The target is the RNA polymerase-binding transcription factor DksA from Myxococcia, possibly a single domain of it.

Target sequence: MNVRETERFRRILAAQLETLVGQGERAVHEMADAEGGGEVAIPDPNDRATAEERRNWALRLRDRDRRLLGKVQAALARLDAGTFGTCTSCGAPISAARLRARPVTDLCIACKTEAERVERPR

Starting nanobody (both chains are numbered sequentially): DVQLQESGGGLVQAGGSLRLSCAASGSSISDYNVGWWRQAPGKEREFVARISGSGEINLADSVKGRFTISIDSAENTLALQMNRLKPEDTAVYYCFAARLGGYWGQGTQVTVSS

This is the structural model for those sequences.
């Protein structure tokens, strides 16, 4: 994968991150409105006691969006480390087609299928 | 859970040979999918070679016929024998081990002069 493709994936992931952050901000605002529209205790980032409140806000994102947010952040970290596109289970290259379809993946298709089979016994 | 240390890099003339070694500690190297990636200046890291946990060997097309990958279980090491080296083989070579996560060495420089 060349530098041009890497930069394209970085832009895609950064746009996804911005969208997910905006959705979280709207969810917090909608919750404030539903609670009567009075003064809403949006956590003050300068207050150490608000670290727990900020975490609790993140927990109110829909589960799907919270999981995707984490995956986007991890994918951006792999780009920064130069390990984007390497399967973390088998070390093989992740195909360009798979990365275009799922930029957040850190597994090739074979390892993803095997991991889902093993990790979720019934 | 496994720590990896590369060695064997250096300067070599085109057409020459080098043998890279990757010593594993903390775990048996044969329990992992293992291999080599490389990164030339101004380029992204690219696949070179791997041995799967089941023993399947895969090589990048650019190195087939010139590079050989092997495991020495007694020494707990992974090796890359590089023959008929070309200037385009110049890169930092990284050892990796993967199973339920990936582990990388610090890299060893290989420089091939024309």
């Amino acid at each position: 994968m060349n530098v041009r493709e890497t930069e394209r994936f970085r832009r895609i992931l950064a746009a996804q991150l911005e969208t997910l952050v905006g959705q979280g901000e709207r969810a917090v605002h909608e919750m404030a409105d539903a609670e009567g529209g009075g003064e809403v205790a949006i956590p003050d980032p300068n207050d150490r006691a608000t670290a727990e409140e900020r975490r609790n806000w993140a927990l109110r994102l829909r589960d799907r969006d919270r999981r995707l947010l984490g995956k986007v952040q991890a994918a951006l970290a792999r780009l920064d480390a130069g390990t984007f596109g390497t399967c973390t289970s088998c070390g093989a290259p992740i195909s360009a087609a798979r990365l275009r379809a799922r930029p957040v993946t850190d597994l090739c298709i074979a390892c993803k299928t095997e991991a889902e089979r093993v990790e979720r016994p019934r | 859970d496994v720590q990896l240390q590369e060695s064997g890099g250096g300067l070599v003339q085109a057409g020459g040979s080098l043998r890279l070694s990757c010593a594993a500690s903390g775990s048996s190297i044969s329990d992992y999918n293992v291999g080599w990636w490389r990164q030339a200046p101004g380029k992204e890291r690219e696949f070179v070679a791997r041995i799967s946990g089941s023993g399947e060997i895969n090589l990048a097309d650019s190195v087939k016929g010139r590079f050989t990958i092997s495991i020495d279980s007694a020494e707990n090491t992974l090796a890359l024998q590089m023959n008929r080296l070309k200037p385009e083989d110049t890169a930092v070579y990284y050892c990796f081990a993967a199973r339920l996560g990936g582990y990388w060495g610090q890299g060893t420089q290989v420089t091939v002069s024309s």

Nothing here is measured: every structure and every effect on binding is a model's prediction.

What does N33S+R50E+R99K do to affinity for the target? It is predicted to reduce it. In the starting binder, N33 in CDR1 hydrogen-bonds to the backbone of target S89 and rests on C90, R50 in CDR2 touches target A92, and R99 in CDR3 bonds to S89 through its backbone. The variant has no reliable pose. Shortening residue 33 or reversing the charge at 50 may be responsible, and the starting design remains the running best.

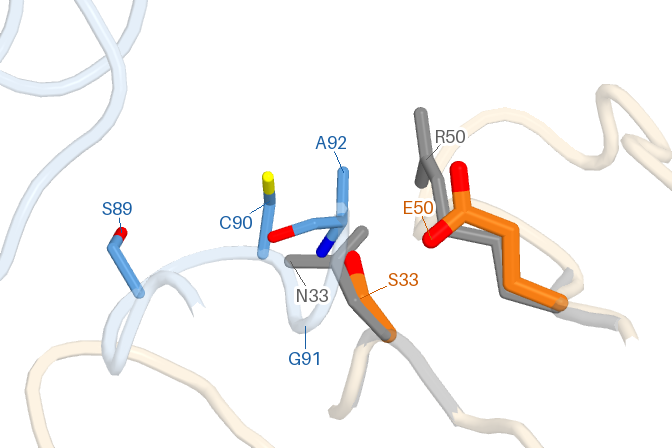
N33S+R50E overlaid on the earlier pose near target S89 to A92, with old side chains gray, new ones orange and target residues blue. Only one of the repeated predictions is pictured each time, with dashes for its possible hydrogen bonds; the text goes by what most predictions agree on, which may be fewer bonds.

How would you characterise the binding outcome of R99K+G102N? Improved binding, by prediction. Binder K99 keeps the positive charge and the backbone hydrogen bond to target S89. In CDR3, G102 had a backbone bond to target T88, whereas N102 lies against that residue. Having a side chain there may add useful surface, though the two substitutions cannot be separated. Both enter the running best.

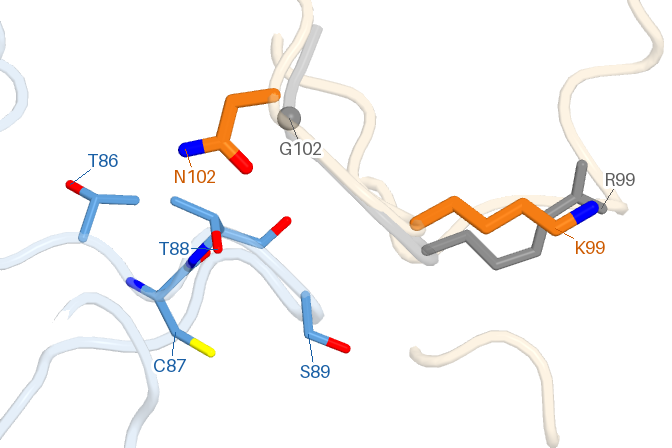
R99K+G102N beside target T86, C87, T88 and S89.

Is the A98G+G101R variant a gain or a loss for binding? Seemingly a large loss, as modelled. In CDR3, A98 sits against target C90, and G101 makes a backbone-to-backbone hydrogen bond with target T88. Glycine removes the methyl group at 98, while arginine adds bulk and charge at 101. Either could unsettle the loop, and the model finds no convincing placement.

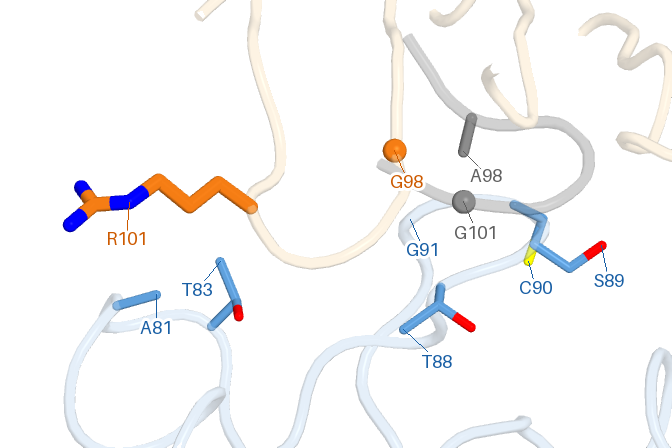
A98G+G101R with target T88 to G91 among the residues drawn.

Weaker or stronger: the binder with K99Q+N102S? Much weaker, the model predicts. Binder K99 bonds to target S89 through its backbone, which glutamine could also do, so that contact does not explain why the pose becomes uncertain. The lost charge may matter, or serine may be too short to cover target T88 as N102 does.

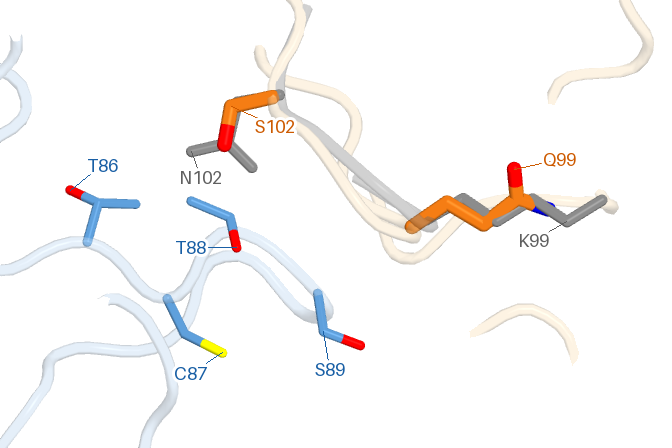
K99Q+N102S overlaid on the earlier pose near target T86 to S89.

Does F96Q+A98Q damage the interface? Yes, predicted binding suffers badly. At the base of CDR3, F96 lies on target G91, next to A98 on target C90. A target glycine leaves its backbone exposed, a good surface for a flat ring. Two flexible, polar glutamines probably fit this patch poorly, and no dependable complex emerges.

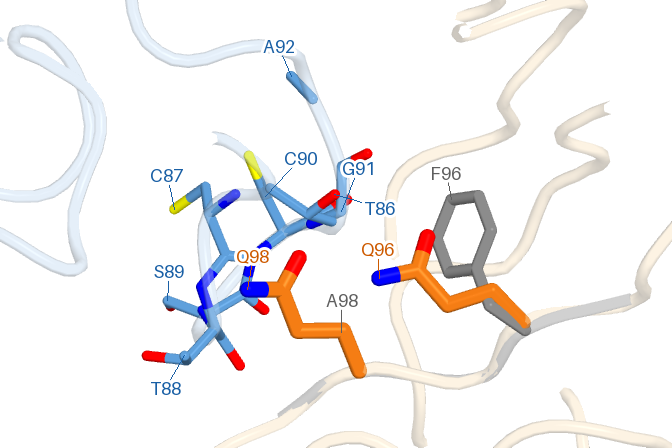
F96Q+A98Q overlaid on the earlier pose along target T86 to A92.

If you tried N33Y+N102P, what would you anticipate for binding? A steep decline is predicted, with no trustworthy pose. Tyrosine replaces the small amide with which binder N33 reaches the backbone of target S89. Proline takes the place of N102, against target T88, and restricts the CDR3 backbone. Either a misplaced ring or a bent loop could account for the result.

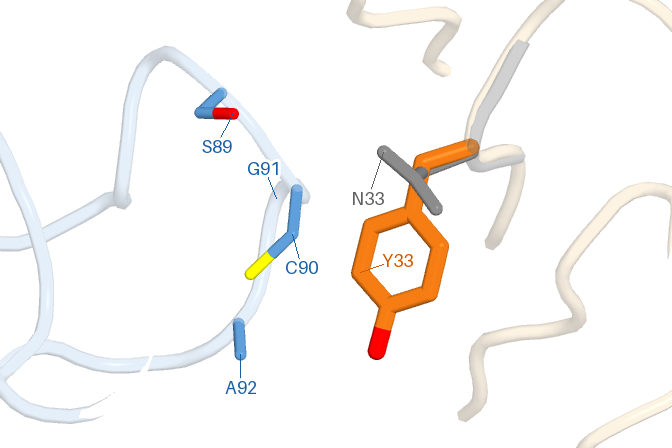
N33Y overlaid on the earlier pose near target S89 to A92.

What does N33F+A98Y+N102Y do to affinity? It sharply reduces predicted affinity. The three original binder residues are small and lie against target T88, S89 and C90. Three aromatic rings may crowd that short stretch, and phenylalanine has no side-chain group to replace the hydrogen bond from N33. The model cannot place this variant with confidence.

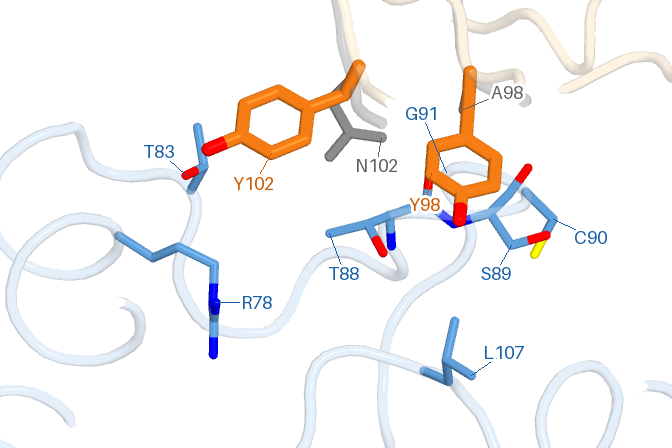
A98Y+N102Y overlaid on the earlier pose, with target T88 to G91 and L107 among the residues drawn.

How would you characterise binding with N33K+R50V? Severely impaired, in the prediction. In the running best, R50 lies across target C90 and A92, and N33 also touches C90. Valine lacks arginine's reach, while lysine puts a long, charged chain where a compact amide meets the target backbone. Both are plausible causes, but the pose is too uncertain to tell.

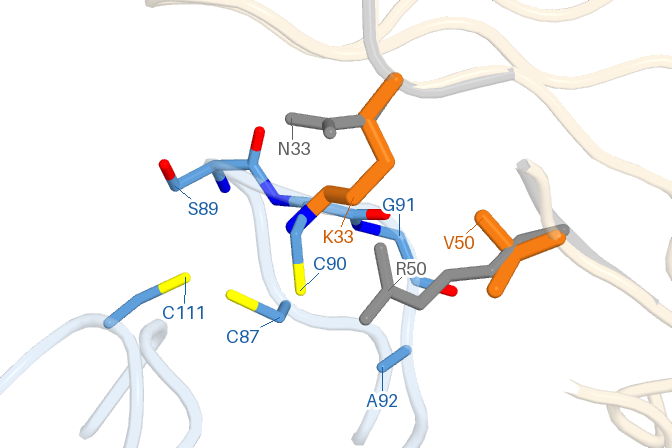
N33K+R50V overlaid on the earlier pose, chiefly beside target S89 to A92.

Would you call A98W+N102S a gain or a loss? A heavy loss, as computed. Tryptophan puts the largest side chain where binder A98 fits a single methyl group against target C90, and serine trims the residue resting on target T88. Crowding at 98 is a reasonable guess, although N102S also appears in an earlier losing design. No clear binding arrangement survives.

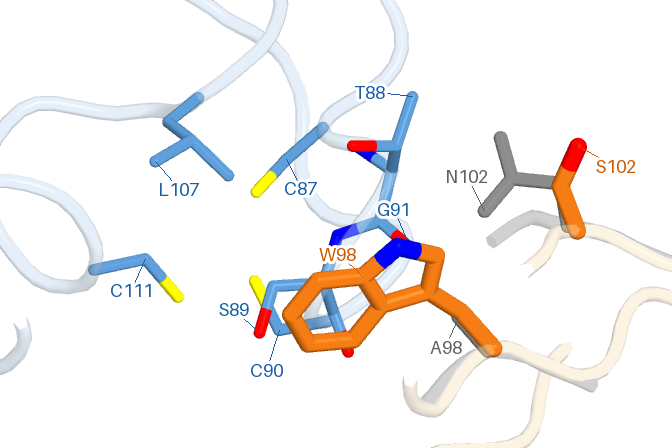
A98W+N102S overlaid on the earlier pose near target C87 to G91, L107 and C111.

Is the binder with R50Y+A98H weaker or stronger? Far weaker, by prediction. Binder R50 and A98 both touch target C90, one with a flexible chain and the other with a methyl group. Rigid rings at both positions may be unable to share that surface, and the model settles on no firm pose.

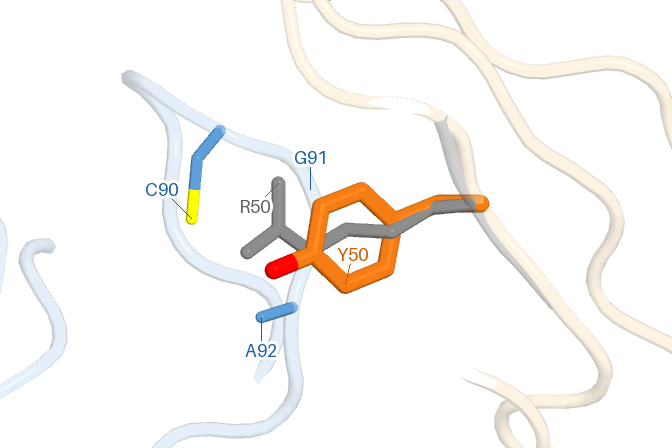
R50Y overlaid on the earlier pose near target C90, G91 and A92.

Does R50A+F96Y harm the interface? Yes, modelled binding suffers greatly, and the placement becomes unreliable. Alanine removes most of the binder side chain that covers target C90 and A92. Tyrosine keeps the ring over target G91 but adds a hydroxyl that needs room and a polar partner. Because they come together, this does not show that tyrosine alone is harmful.

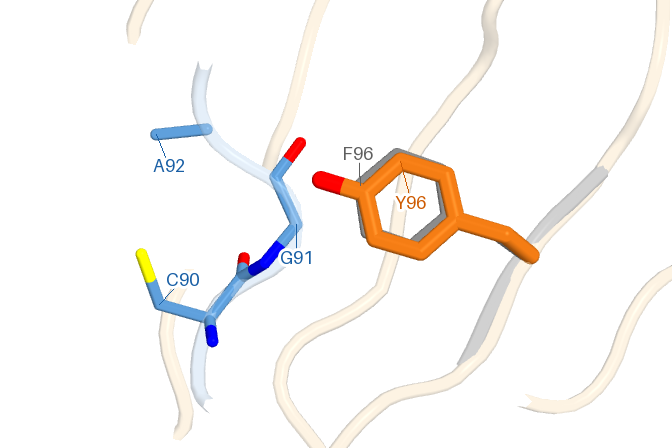
F96Y overlaid on the earlier pose near target C90, G91 and A92.

What outcome would you expect from F96Q+K99A? A large decline in predicted binding. The binder loses its ring on target G91 and the positive side chain at 99, whose backbone bonds to target S89. No credible pose results. Both designs with F96Q fare badly, as do both that neutralise position 99, but each substitution always has a companion.

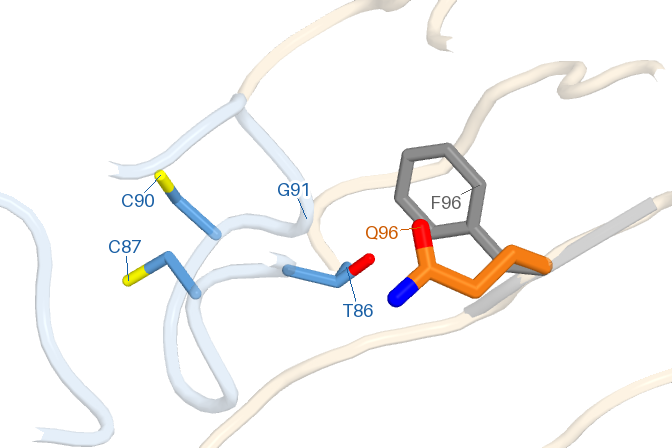
F96Q overlaid on the earlier pose near target T86, C87, C90 and G91.

What does G53R+L100S+G101P do to affinity? It greatly raises predicted affinity. The backbone-to-backbone hydrogen bond with target T88 moves along CDR3. Binder L100 only grazes T88, but S100 makes the bond, while P101 gives it up and keeps just a light touch. Proline may stiffen the loop in a shape that presents the backbone of residue 100.

Position 53 in CDR2 has no lasting target contact before or after, and framework residue E44 loses its contact with target M1. No single substitution can take the credit, and all three join the running best.

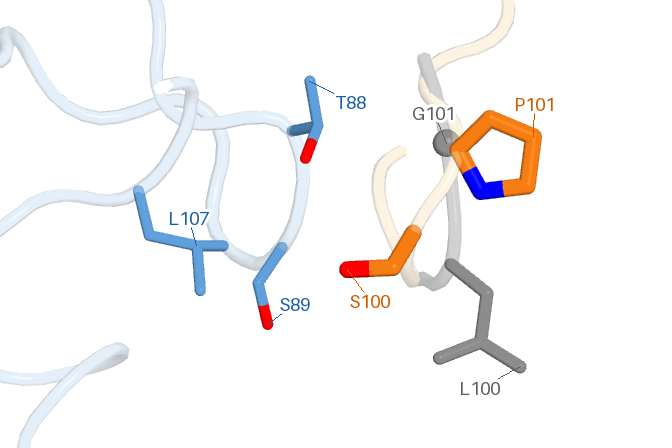
L100S+G101P beside target T88, S89 and L107.

How would you describe binding with A98L+S100T+P101A? Greatly impaired, according to the model, which finds no secure pose. Leucine enlarges the binder residue against target C90, threonine adds a branch beside the backbone bond to target T88, and alanine removes proline's constraint. Any of these could push CDR3 out of alignment.

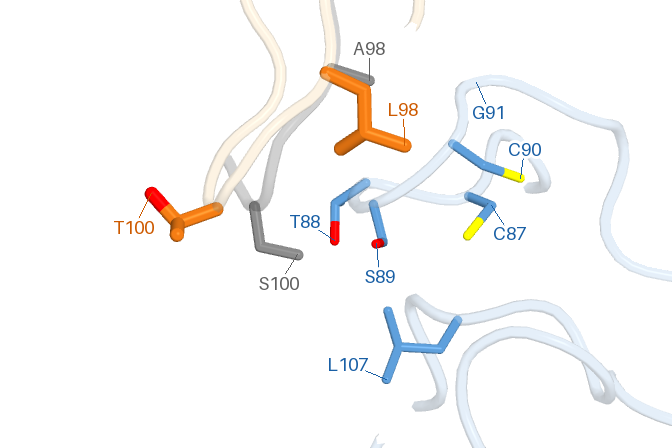
A98L+S100T overlaid on the earlier pose near target C87 to G91 and L107.

Is F96S+A98S a gain or a loss? A major predicted loss. Two serines replace the binder's nonpolar contacts with target G91 and C90. The change in size is small at 98 but large at 96, so losing the ring is a tempting explanation. Without a reliable structure or a separate trial of each, that remains an inference.

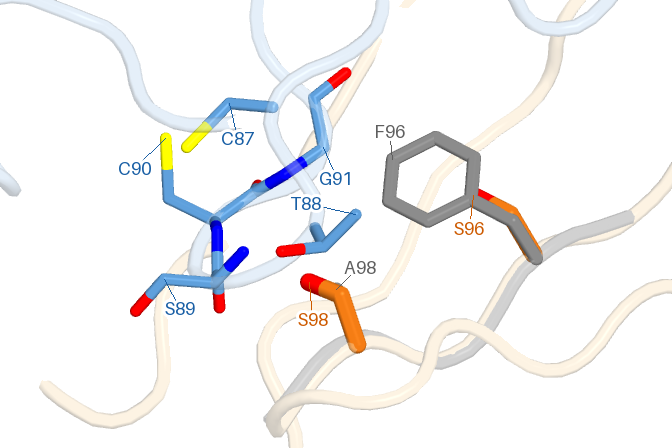
F96S+A98S overlaid on the earlier pose near target C87 to G91.

Weaker or stronger with R50I+F96G? Much weaker, as predicted. In the current running best, R50 only brushes target C90 and A92, while F96 still lies on target G91. Glycine removes that ring entirely and could also loosen the base of CDR3, and isoleucine shortens and neutralises position 50. The binder's placement is again in doubt.

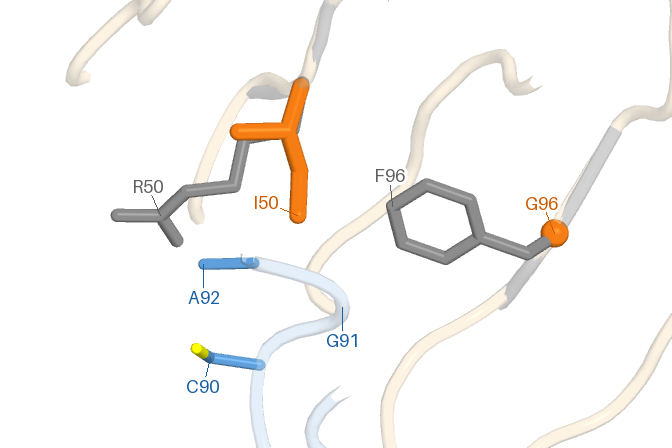
R50I+F96G overlaid on the earlier pose near target C90, G91 and A92.

Does V34S+N102L damage the interface? No, it is predicted to benefit binding. Binder N102 touches target T88, whereas L102 covers both T86 and T88, and binder A98 gains a contact with target S89. Leucine plausibly suits the methyl groups of the two threonines. Position 34 in CDR1 makes no persistent target contact as either residue, but an indirect effect is possible. Both substitutions pass into the running best.

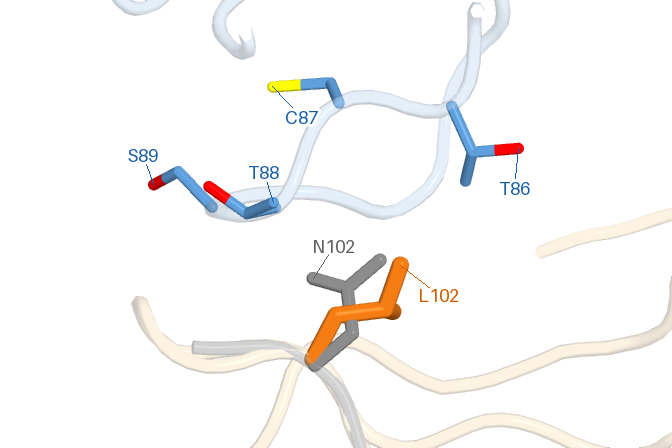
N102L beside target T86, C87, T88 and S89.

If you tried N33A+S100D+L102F, what would you anticipate? A sharp decline in modelled binding. Binder D100 keeps the backbone bond to target T88 and adds another hydrogen bond to it, and F102 reaches target G91 as well as T86 and T88. However, A33 keeps only the contact with target C90, losing the bond to S89, and framework W104 loses its contact with target T86. These losses may outweigh the gains, so added contacts are no guarantee of a better design.

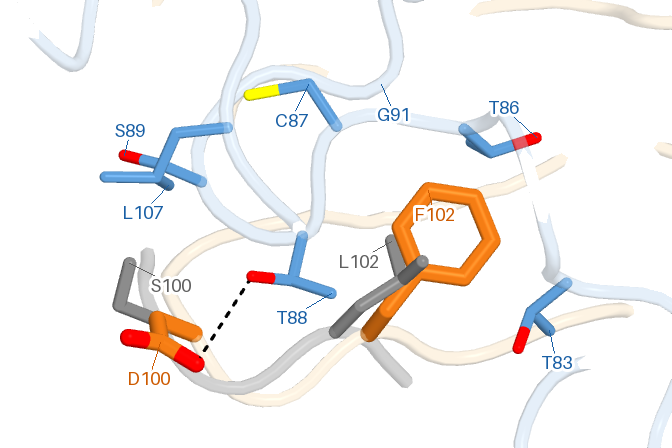
S100D+L102F with target T83, T86 to S89, G91 and L107.

What does R50L+A98L+L102N do to affinity? It is predicted to reduce it greatly, leaving no well-defined pose. Leucines replace binder R50, on target C90 and A92, and A98, on target S89 and C90. Asparagine replaces the leucine that spans target T86 and T88. Since N102 serves in earlier well-placed designs, the new leucines are the likelier cause of the lost pose.

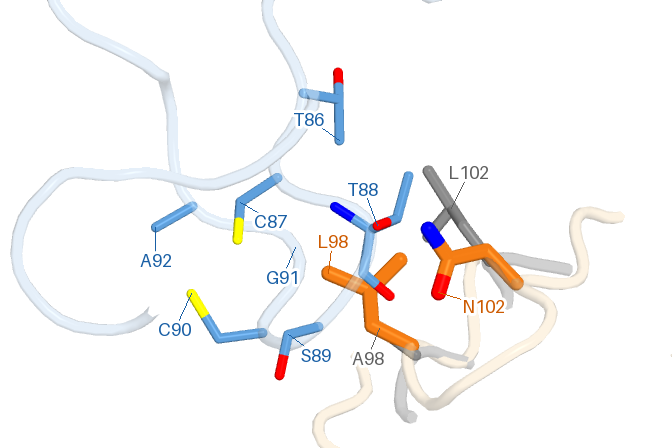
A98L+L102N overlaid on the earlier pose along target T86 to A92.

The overall best design carries V34S+G53R+R99K+L100S+G101P+G102L. Its predicted binding is far better than that of the starting nanobody, and its interface is modelled with confidence.

Final sequence: DVQLQESGGGLVQAGGSLRLSCAASGSSISDYNSGWWRQAPGKEREFVARISRSGEINLADSVKGRFTISIDSAENTLALQMNRLKPEDTAVYYCFAAKSPLYWGQGTQVTVSS

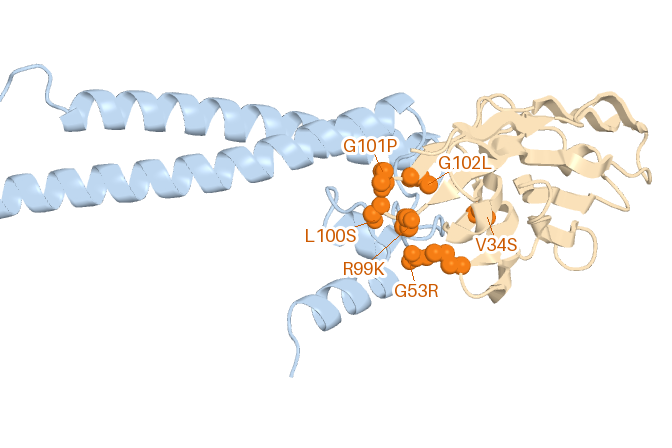
The whole final complex, with the target pale blue, the binder pale orange and the side chains that differ from the start as orange spheres.

The predictions favor a binder that fits closely along the target loop from T86 to P93 and hydrogen-bonds to its backbone. Binder N33 bonds to target S89, S100 to T88, and framework W37 to G91. Aromatic side chains supply much of the packing: W37 on target T86 and P93, F47 on P93, F96 on G91, and W104 on T83 and T86. Binder E44 meets the target's N-terminal M1, N2, V3 and T6. W37, E44, F47 and W104 are never varied, so their importance is inferred from contacts alone.

Among the varied binder positions, the predictions favor a compact amide at 33, a long arginine at 50, phenylalanine at 96 and a small alanine at 98. Every design that replaces one of these does worse, though always with other substitutions present. Further along CDR3, they favor a positive residue at 99, serine followed by proline at 100 and 101, and a medium-sized nonpolar leucine at 102 over the target's threonines. S34 and R53 accompany improvements without steady contacts of their own. The changes to avoid are those that crowd target S89 and C90, strip the ring from target G91, or give up the hydrogen bond from binder N33 in exchange for contacts elsewhere.